A binder for this site on the DUF7344 domain-containing protein from Haloarchaeobius had to cover a chemically uneven surface. Aromatic and aliphatic side chains lay beside flat stretches of glycine and alanine, with charged residues and loops around them. The problem was to bury the nonpolar parts without stranding polar groups away from water. All structures and binding changes described here were predicted by a computational model, and none was observed experimentally.

Target sequence: MPRDRSDARADDAGGETTAAGLADDQLYRGLAATERRRVLYALLTVGPATAQQLATVLAGWQAGDSGRLVTAEQREELLTELVHVHLPLLDETGLVVRERPSSDIEIGPLDPRVRQLVRDSIAAEAAEE

Starting binder, a 63-residue minibinder: SIRELIEEGLRRVRATKDPEKRFLLAGEVGYELAYLARDDPEAWEAVRRAFSEEFSRMIREGQ

Folding the sequences together gives this model.
Amino acid sequence: MPRDRSDARADDAGGETTAAGLADDQLYRGLAATERRRVLYALLTVGPATAQQLATVLAGWQAGDSGRLVTAEQREELLTELVHVHLPLLDETGLVVRERPSSDIEIGPLDPRVRQLVRDSIAAEAAEE
Amino acid sequence: SIRELIEEGLRRVRATKDPEKRFLLAGEVGYELAYLARDDPEAWEAVRRAFSEEFSRMIREGQ
């Protein structure tokens, strides 16, 4: 008696996980900073965006956080960190894609459960404010 | 007044039909108003509260 869909999906590593994203340590490297989770959420919400658009959105979002002042210097610092730290890490981990360094940043190919994890993480952060 | 600017900014955000553009605009307006209010703690708190609520609403509606 053949196993129906289980055998056809054995290359999914045969576990309860439906996609390699949740079992991938690289995912959790990408998710280990609030800024990166917010970048992913923004891309899931708005689609392709430039680094400057992401920095402005994150700066405005941080203005809603308790206890955080937003200045022009802090927006520039956020943009610098985004360009030099966060986007390269997100690109390296496969969570975002860009065709060229100057191209719009797009959300990478993510398992639906990974997409939901990002959304749930952000919803949990909003509830703690 | 900063209250009038906050109300005007929220009106612009809520009038934006495209959820993608609305989220981007909320970030831009929130940043602009927080910058304008940066030296006035009461004004800053009003901006912070208003845009905290707006982002929470958008996050809830996008879930």
């Amino acid at each position: 008696m053949p196993r129906d869909r289980s055998d056809a999906r054995a290359d999914d590593a045969g576990g309860e996980t439906t996609a390699a994203g949740l079992a991938d340590d690289q995912l959790y490297r990408g998710l280990a900073a609030t800024e990166r989770r917010r970048v992913l959420y923004a891309l899931l919400t708005v689609g392709p965006a430039t680094a400057q658009q992401l920095a402005t959105v994150l700066a405005g979002w941080q203005a809603g956080d308790s206890g955080r002042l937003v200045t022009a210097e802090q927006r520039e610092e956020l943009l610098t960190e985004l360009v030099h730290v966060h986007l390269p890490l997100l690109d390296e981990t496969g969570l975002v894609v860009r065709e060229r360094p100057s191209s719009d940043i797009e959300i990478g190919p993510l398992d639906p459960r990974v997409r939901q994890l990002v959304r749930d993480s952000i919803a949990a952060e909003a509830a703690e404010e | 007044s900063i209250r009038e600017l906050i109300e005007e900014g929220l009106r612009r955000v809520r009038a934006t039909k495209d959820p993608e553009k609305r989220f981007l605009l909320a970030g831009e307006v929130g940043y602009e108003l927080a910058y304008l209010a940066r030296d006035d703690p009461e004004a800053w708190e009003a901006v912070r509260r208003a845009f905290s609520e707006e982002f929470s609403r958008m996050i809830r509606e996008g879930q």

The binder met the target with its second and third helices. Each variant was made from, and compared with, the best design up to that point, called the parent. Edited positions always belong to the binder.

## A34→V and Q63→E

A34→V and Q63→E together weakened predicted binding. In the parent, A34 in helix 2 had grazed target A63 and V70, while the terminal Q63 had lain lightly against target Y41 and R119. The variant could not be placed on the target with confidence. A branched valine may have crowded the interface, or the added charge may have been unwelcome, but the effects could not be separated. Neither edit was kept.

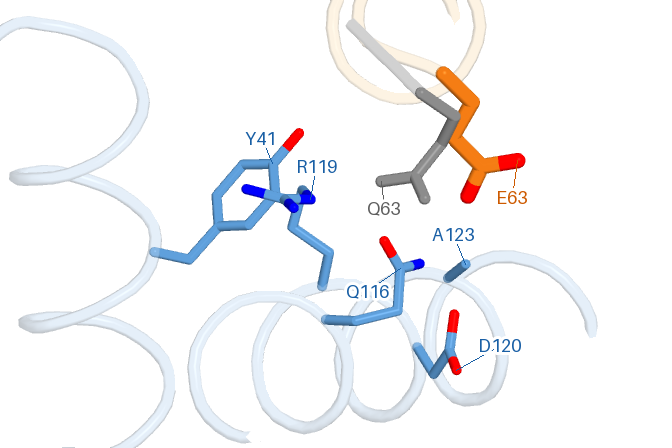
Q63→E near target Y41, R119 and A123, with the old side chain in gray, the new one in orange and target residues in blue. Each close-up shows one of several predicted models, with close polar atoms joined by dashes; the discussion ignores those that don't recur across predictions.

## S56→A and G62→A

S56→A with G62→A likely favored complex formation. Both lay in helix 3. S56 had brushed target A126, and its replacement also reached E129, while A62 made a slight contact with target Y41 where glycine had made no steady one. Binder Q63 settled against target A123, although binder F55 lost target G60. Alanine favors helices more than serine or glycine does, so the pair may have steadied the end of this helix. The variant became the parent.

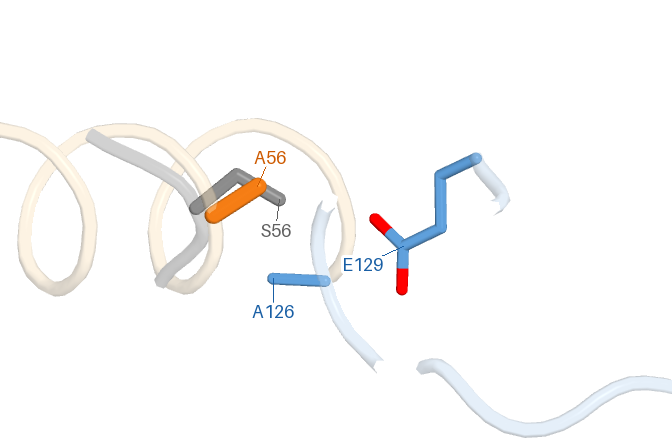
S56→A beside target A126 and E129.

## F23→M and G27→V

For F23→M with G27→V, the predicted consequence was a large loss of binding. F23 in helix 2 had nestled among target Y41, A42, T45, V46, V57 and W61, and G27 had just met target T56, V57 and G60. No reliable pose emerged. Flexible methionine may have filled the largely nonpolar pocket less well than a rigid ring, and valine may not have fitted where glycine allowed a close approach. Both edits were discarded.

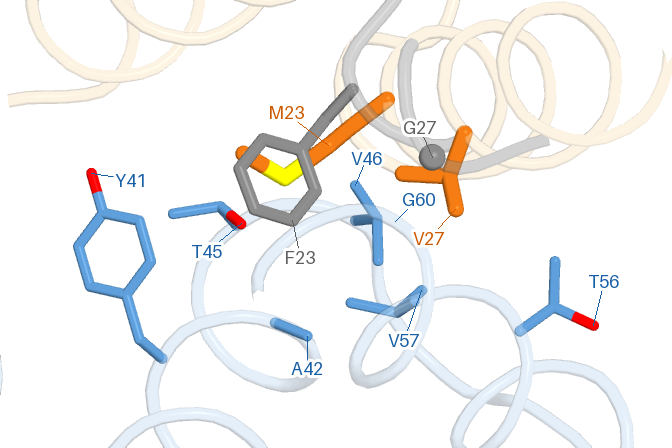
F23→M and G27→V among target Y41, V46, T56, V57 and G60.

## Y31→N and Y35→F

The variant carrying Y31→N and Y35→F was expected to bind far less tightly than the parent. Along helix 2, Y31 had spread over target T56, A59, V70 and R75, and Y35 had rested on target T71 and A72. The model found no convincing complex. Asparagine removed a broad ring, whereas phenylalanine removed only a hydroxyl, making position 31 the likelier, though unproven, cause. The parent was retained.

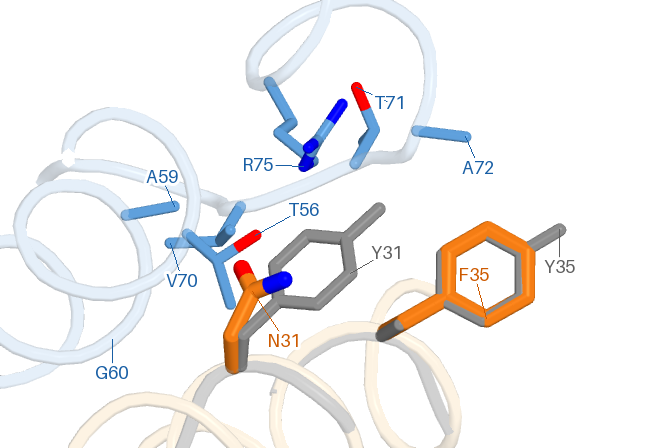
Y31→N and Y35→F near target T56, A59, T71, A72 and R75, with the variant laid onto the parent's pose.

## Y31→L

Upon Y31→L, the modelled complex formed much less readily. The pose was again uncertain, but this time the loss belonged to position 31 alone. Leucine is hydrophobic, yet it is shorter than tyrosine and lacks a flat face. The patch running from target T56 to R75 therefore appeared to need reach and shape as well as nonpolar character. The edit was dropped.

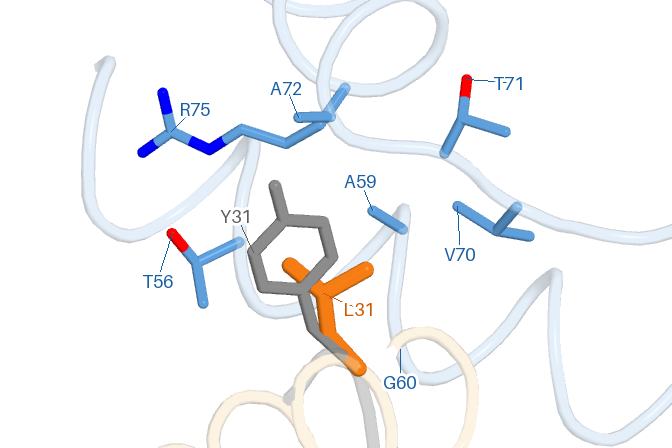
Y31→L facing target T56, A59, V70 and R75.

## Y35→D

Y35→D greatly strengthened predicted binding. Aspartate kept the tyrosine's contacts with target T71 and A72 and added a hydrogen bond to the A72 backbone. A72 lay at the start of a target helix, where backbone NH groups typically lack partners and a carboxylate is well received, which plausibly explained the gain. Binder Y31 also reached target A72, while binder R48 and F55 regained target D65 and G60, respectively. The edit was carried forward.

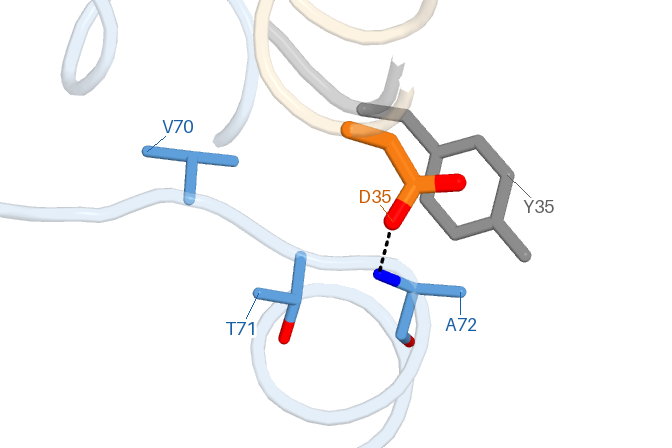
Y35→D beside target V70, T71 and A72.

## Q63→F

Q63→F likely disfavored complex formation, and by a wide margin. The terminal glutamine had rested on target A123; with phenylalanine, the binder's position became uncertain. A bulky ring may have suited this edge poorly, with the charged target residues R119 and D120 nearby. Glutamine stayed.

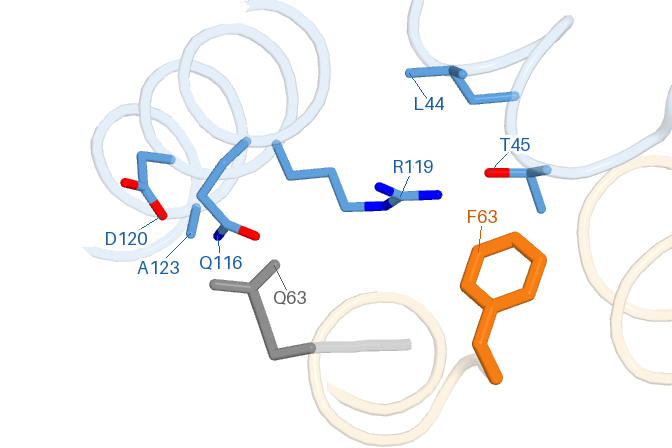
Q63→F near target R119, D120 and A123, with the variant laid onto the parent's pose.

## F23→Y and Q63→A

Combining F23→Y and Q63→A brought a large predicted loss, with no dependable pose. Tyrosine may have forced a hydroxyl into the pocket around target V57 and W61, where it would need both room and a hydrogen-bond partner. Alanine, meanwhile, shortened the side chain that had met target A123. Either could have been responsible, and neither was retained.

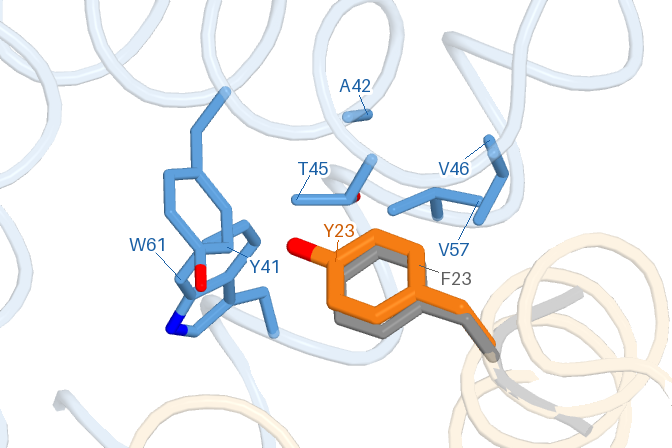
F23→Y among target Y41, A42, T45, V46, V57 and W61.

## I59→V and Q63→Y

The I59→V, Q63→Y variant was predicted to bind much more weakly than the parent. I59 in helix 3 had been lodged against target Y41, W61, I122, A123 and A126, and the smaller valine might have left a gap there. However, an aromatic ring at position 63 had already been costly alone, so isoleucine was not shown to be essential. With no trustworthy pose, the new contacts could not be assessed. The parent stood.

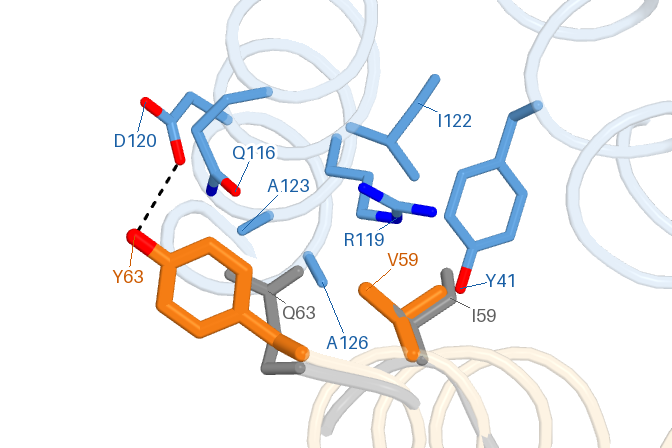
I59→V and Q63→Y near target Y41, R119, I122, A123 and A126.

## F23→M and Y31→H

Upon F23→M and Y31→H, the complex was computed to form far less readily, and its arrangement was unresolved. The edits altered both the ring in the pocket by target W61 and the ring covering target T56, A59, A72 and R75. Histidine is aromatic but smaller and more polar than tyrosine, and may have covered that patch poorly. Since F23→M had also appeared in an earlier losing pair, histidine could not be blamed alone. Both were set aside.

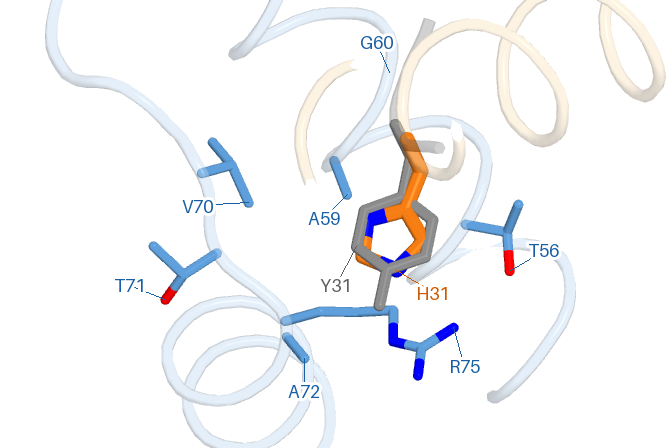
Y31→H facing target T56, A59, A72 and R75.

## R48→H

R48→H sharply weakened predicted binding. From helix 3, arginine had lain along target G64 and D65, whereas the histidine variant had no well-defined placement. Histidine is shorter and mostly uncharged at neutral pH, so it probably lost both reach and attraction to the acidic D65, although no salt bridge had been identified. Arginine was kept.

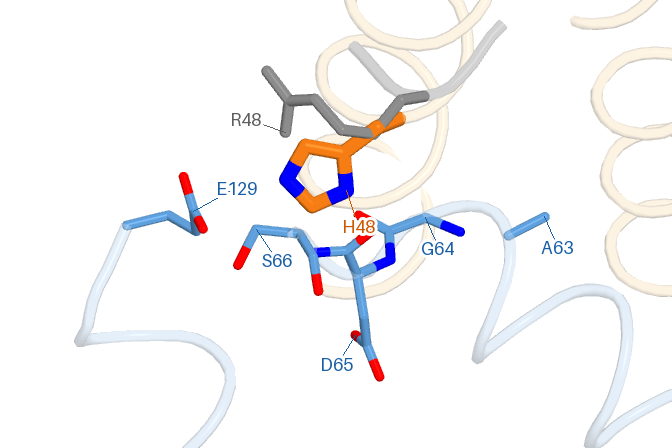
R48→H near target G64, D65 and S66.

## E20→R and F51→I

E20→R with F51→I likely promoted complex formation. In helix 2, arginine rested on target V46, as glutamate had. In helix 3, F51 had only skimmed target G64, but isoleucine sat against both A63 and G64, while binder F55 again lost target G60. The branched side chain may have fitted this flat surface better, and the charge reversal may have suited a target that is acidic overall. Neither could be credited separately, and both entered the parent.

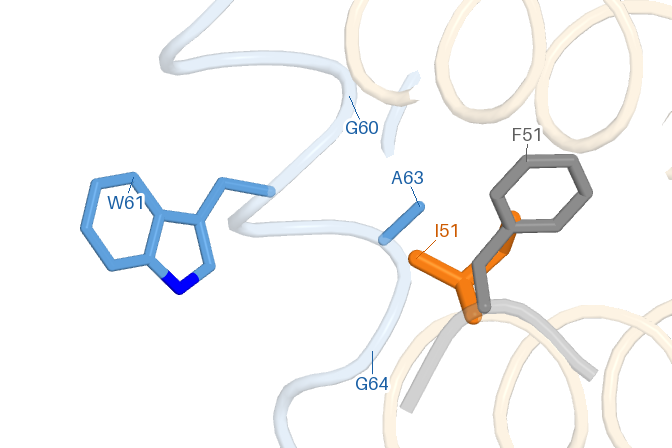
F51→I beside target G60, W61, A63 and G64.

## Y31→F and A62→L

Y31→F with A62→L made essentially no difference to predicted binding. F31 preserved the contacts with target T56, A59, A72 and R75 and added V70 and T71. L62 lightly touched target T45 as well as Y41. Unless the edits offset each other, the hydroxyl at position 31 was dispensable, and the large ring was what asparagine, leucine and histidine had failed to supply. The parent was unchanged.

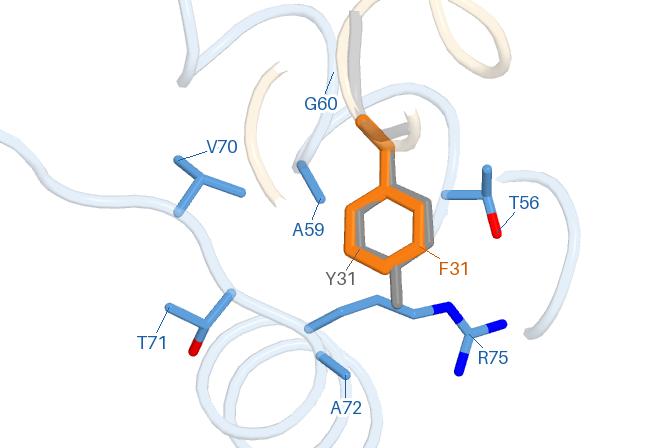
Y31→F facing target T56, A59, V70, T71, A72 and R75.

## R20→M

The R20→M variant was expected to bind far less tightly than the parent. Methionine kept target V46 and added A49, and there were gains elsewhere, including binder L24 against target Q53. However, binder F23 lost target A42 and W61, and binder Y31 lost target T56. The nonpolar side chain may have drawn helix 2 toward the rim at the expense of these central contacts. Both glutamate and arginine had been compatible with a well-seated F23, suggesting a preference for a charged residue at position 20. Arginine remained.

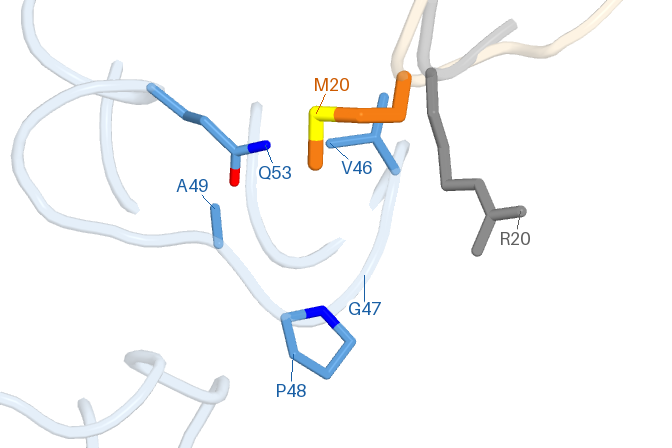
R20→M near target V46, A49 and Q53, with the parent laid onto the variant's pose.

## K17→P and A62→G

Upon K17→P and A62→G, the modelled complex formed much less readily. Position 17, in a loop, had no steady target contact before or after, and G62 exchanged a faint contact with target Y41 for one with R119. Farther away, binder Y31, A34 and D35 lost target A72, V70 and T71, respectively, although Y31 gained V70 and binder W44 gained target A63. Local contacts did not explain the loss; proline may have distorted the loop, or glycine loosened the helix end. Neither edit was adopted.

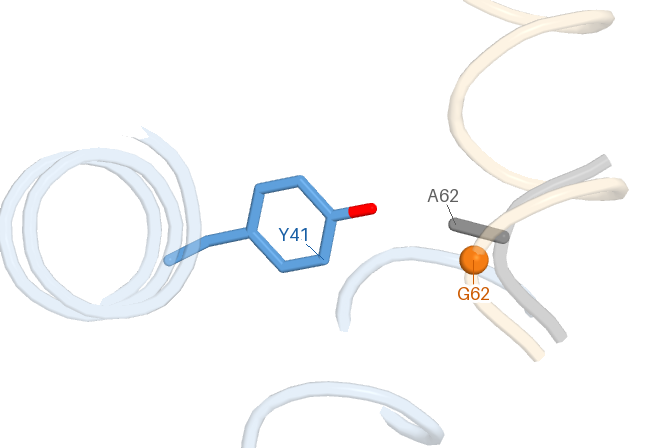
A62→G near target Y41.

## W44→R

W44→R strengthened predicted binding. Tryptophan in helix 3 had leaned on target R68 and L69, whereas arginine made only glancing contact with L69, so packing did not account for the gain. Arginine may have been better solvated at this edge, or attracted by target D65, but no such pairing was seen. The edit was kept.

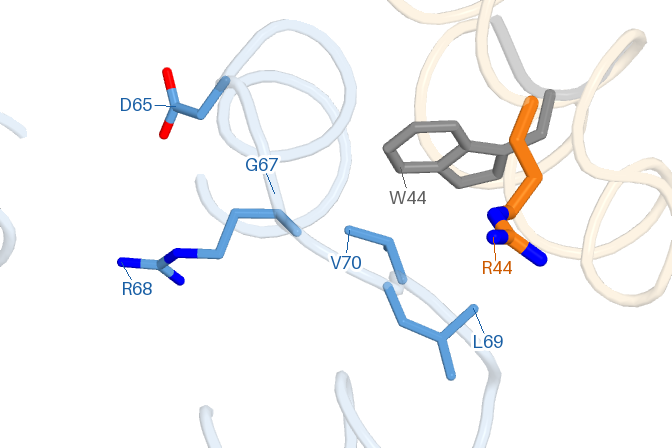
W44→R near target D65, R68 and L69.

## What the target favored

The W44→R variant was the best design overall. It carried E20→R, Y35→D, W44→R, F51→I, S56→A and G62→A, had a confidently modelled interface, and was predicted to bind far better than the starting binder.

Final binder: SIRELIEEGLRRVRATKDPRKRFLLAGEVGYELADLARDDPEAREAVRRAISEEFARMIREAQ

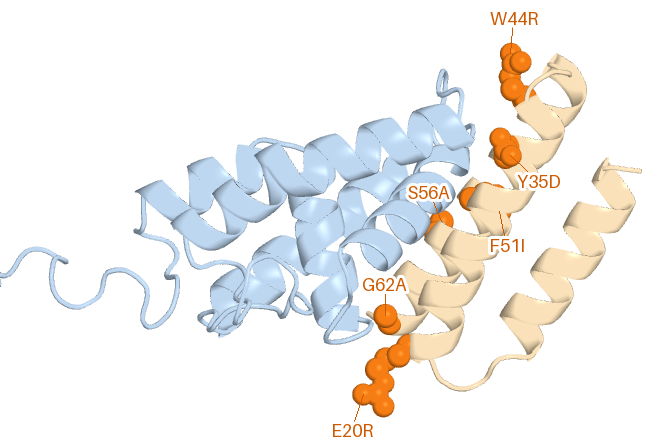
The whole final complex, with the target in pale blue, the binder in pale orange and side chains that differ from the start as orange spheres.

The predictions favored a nonpolar core, with binder F23 in the pocket lined by target Y41, V57 and W61, F55 against target W61, and I59 against target Y41, W61 and I122. Position 31 called for a large aromatic ring, tyrosine or apparently phenylalanine, between target T56 and R75. Around this core they favored polar residues: aspartate at 35 to hydrogen-bond with the target A72 backbone, arginine at 48 beside target D65, arginine at 20 and 44, and glutamine at 63. Isoleucine at 51 and alanine at 56 and 62 were supported only as members of paired edits.

The clearest changes to avoid were leucine at 31, histidine at 48, methionine at 20 and phenylalanine at 63. Replacing F23, enlarging G27 or A34, shortening I59 and placing proline at 17 were also suspect, although none was tested alone.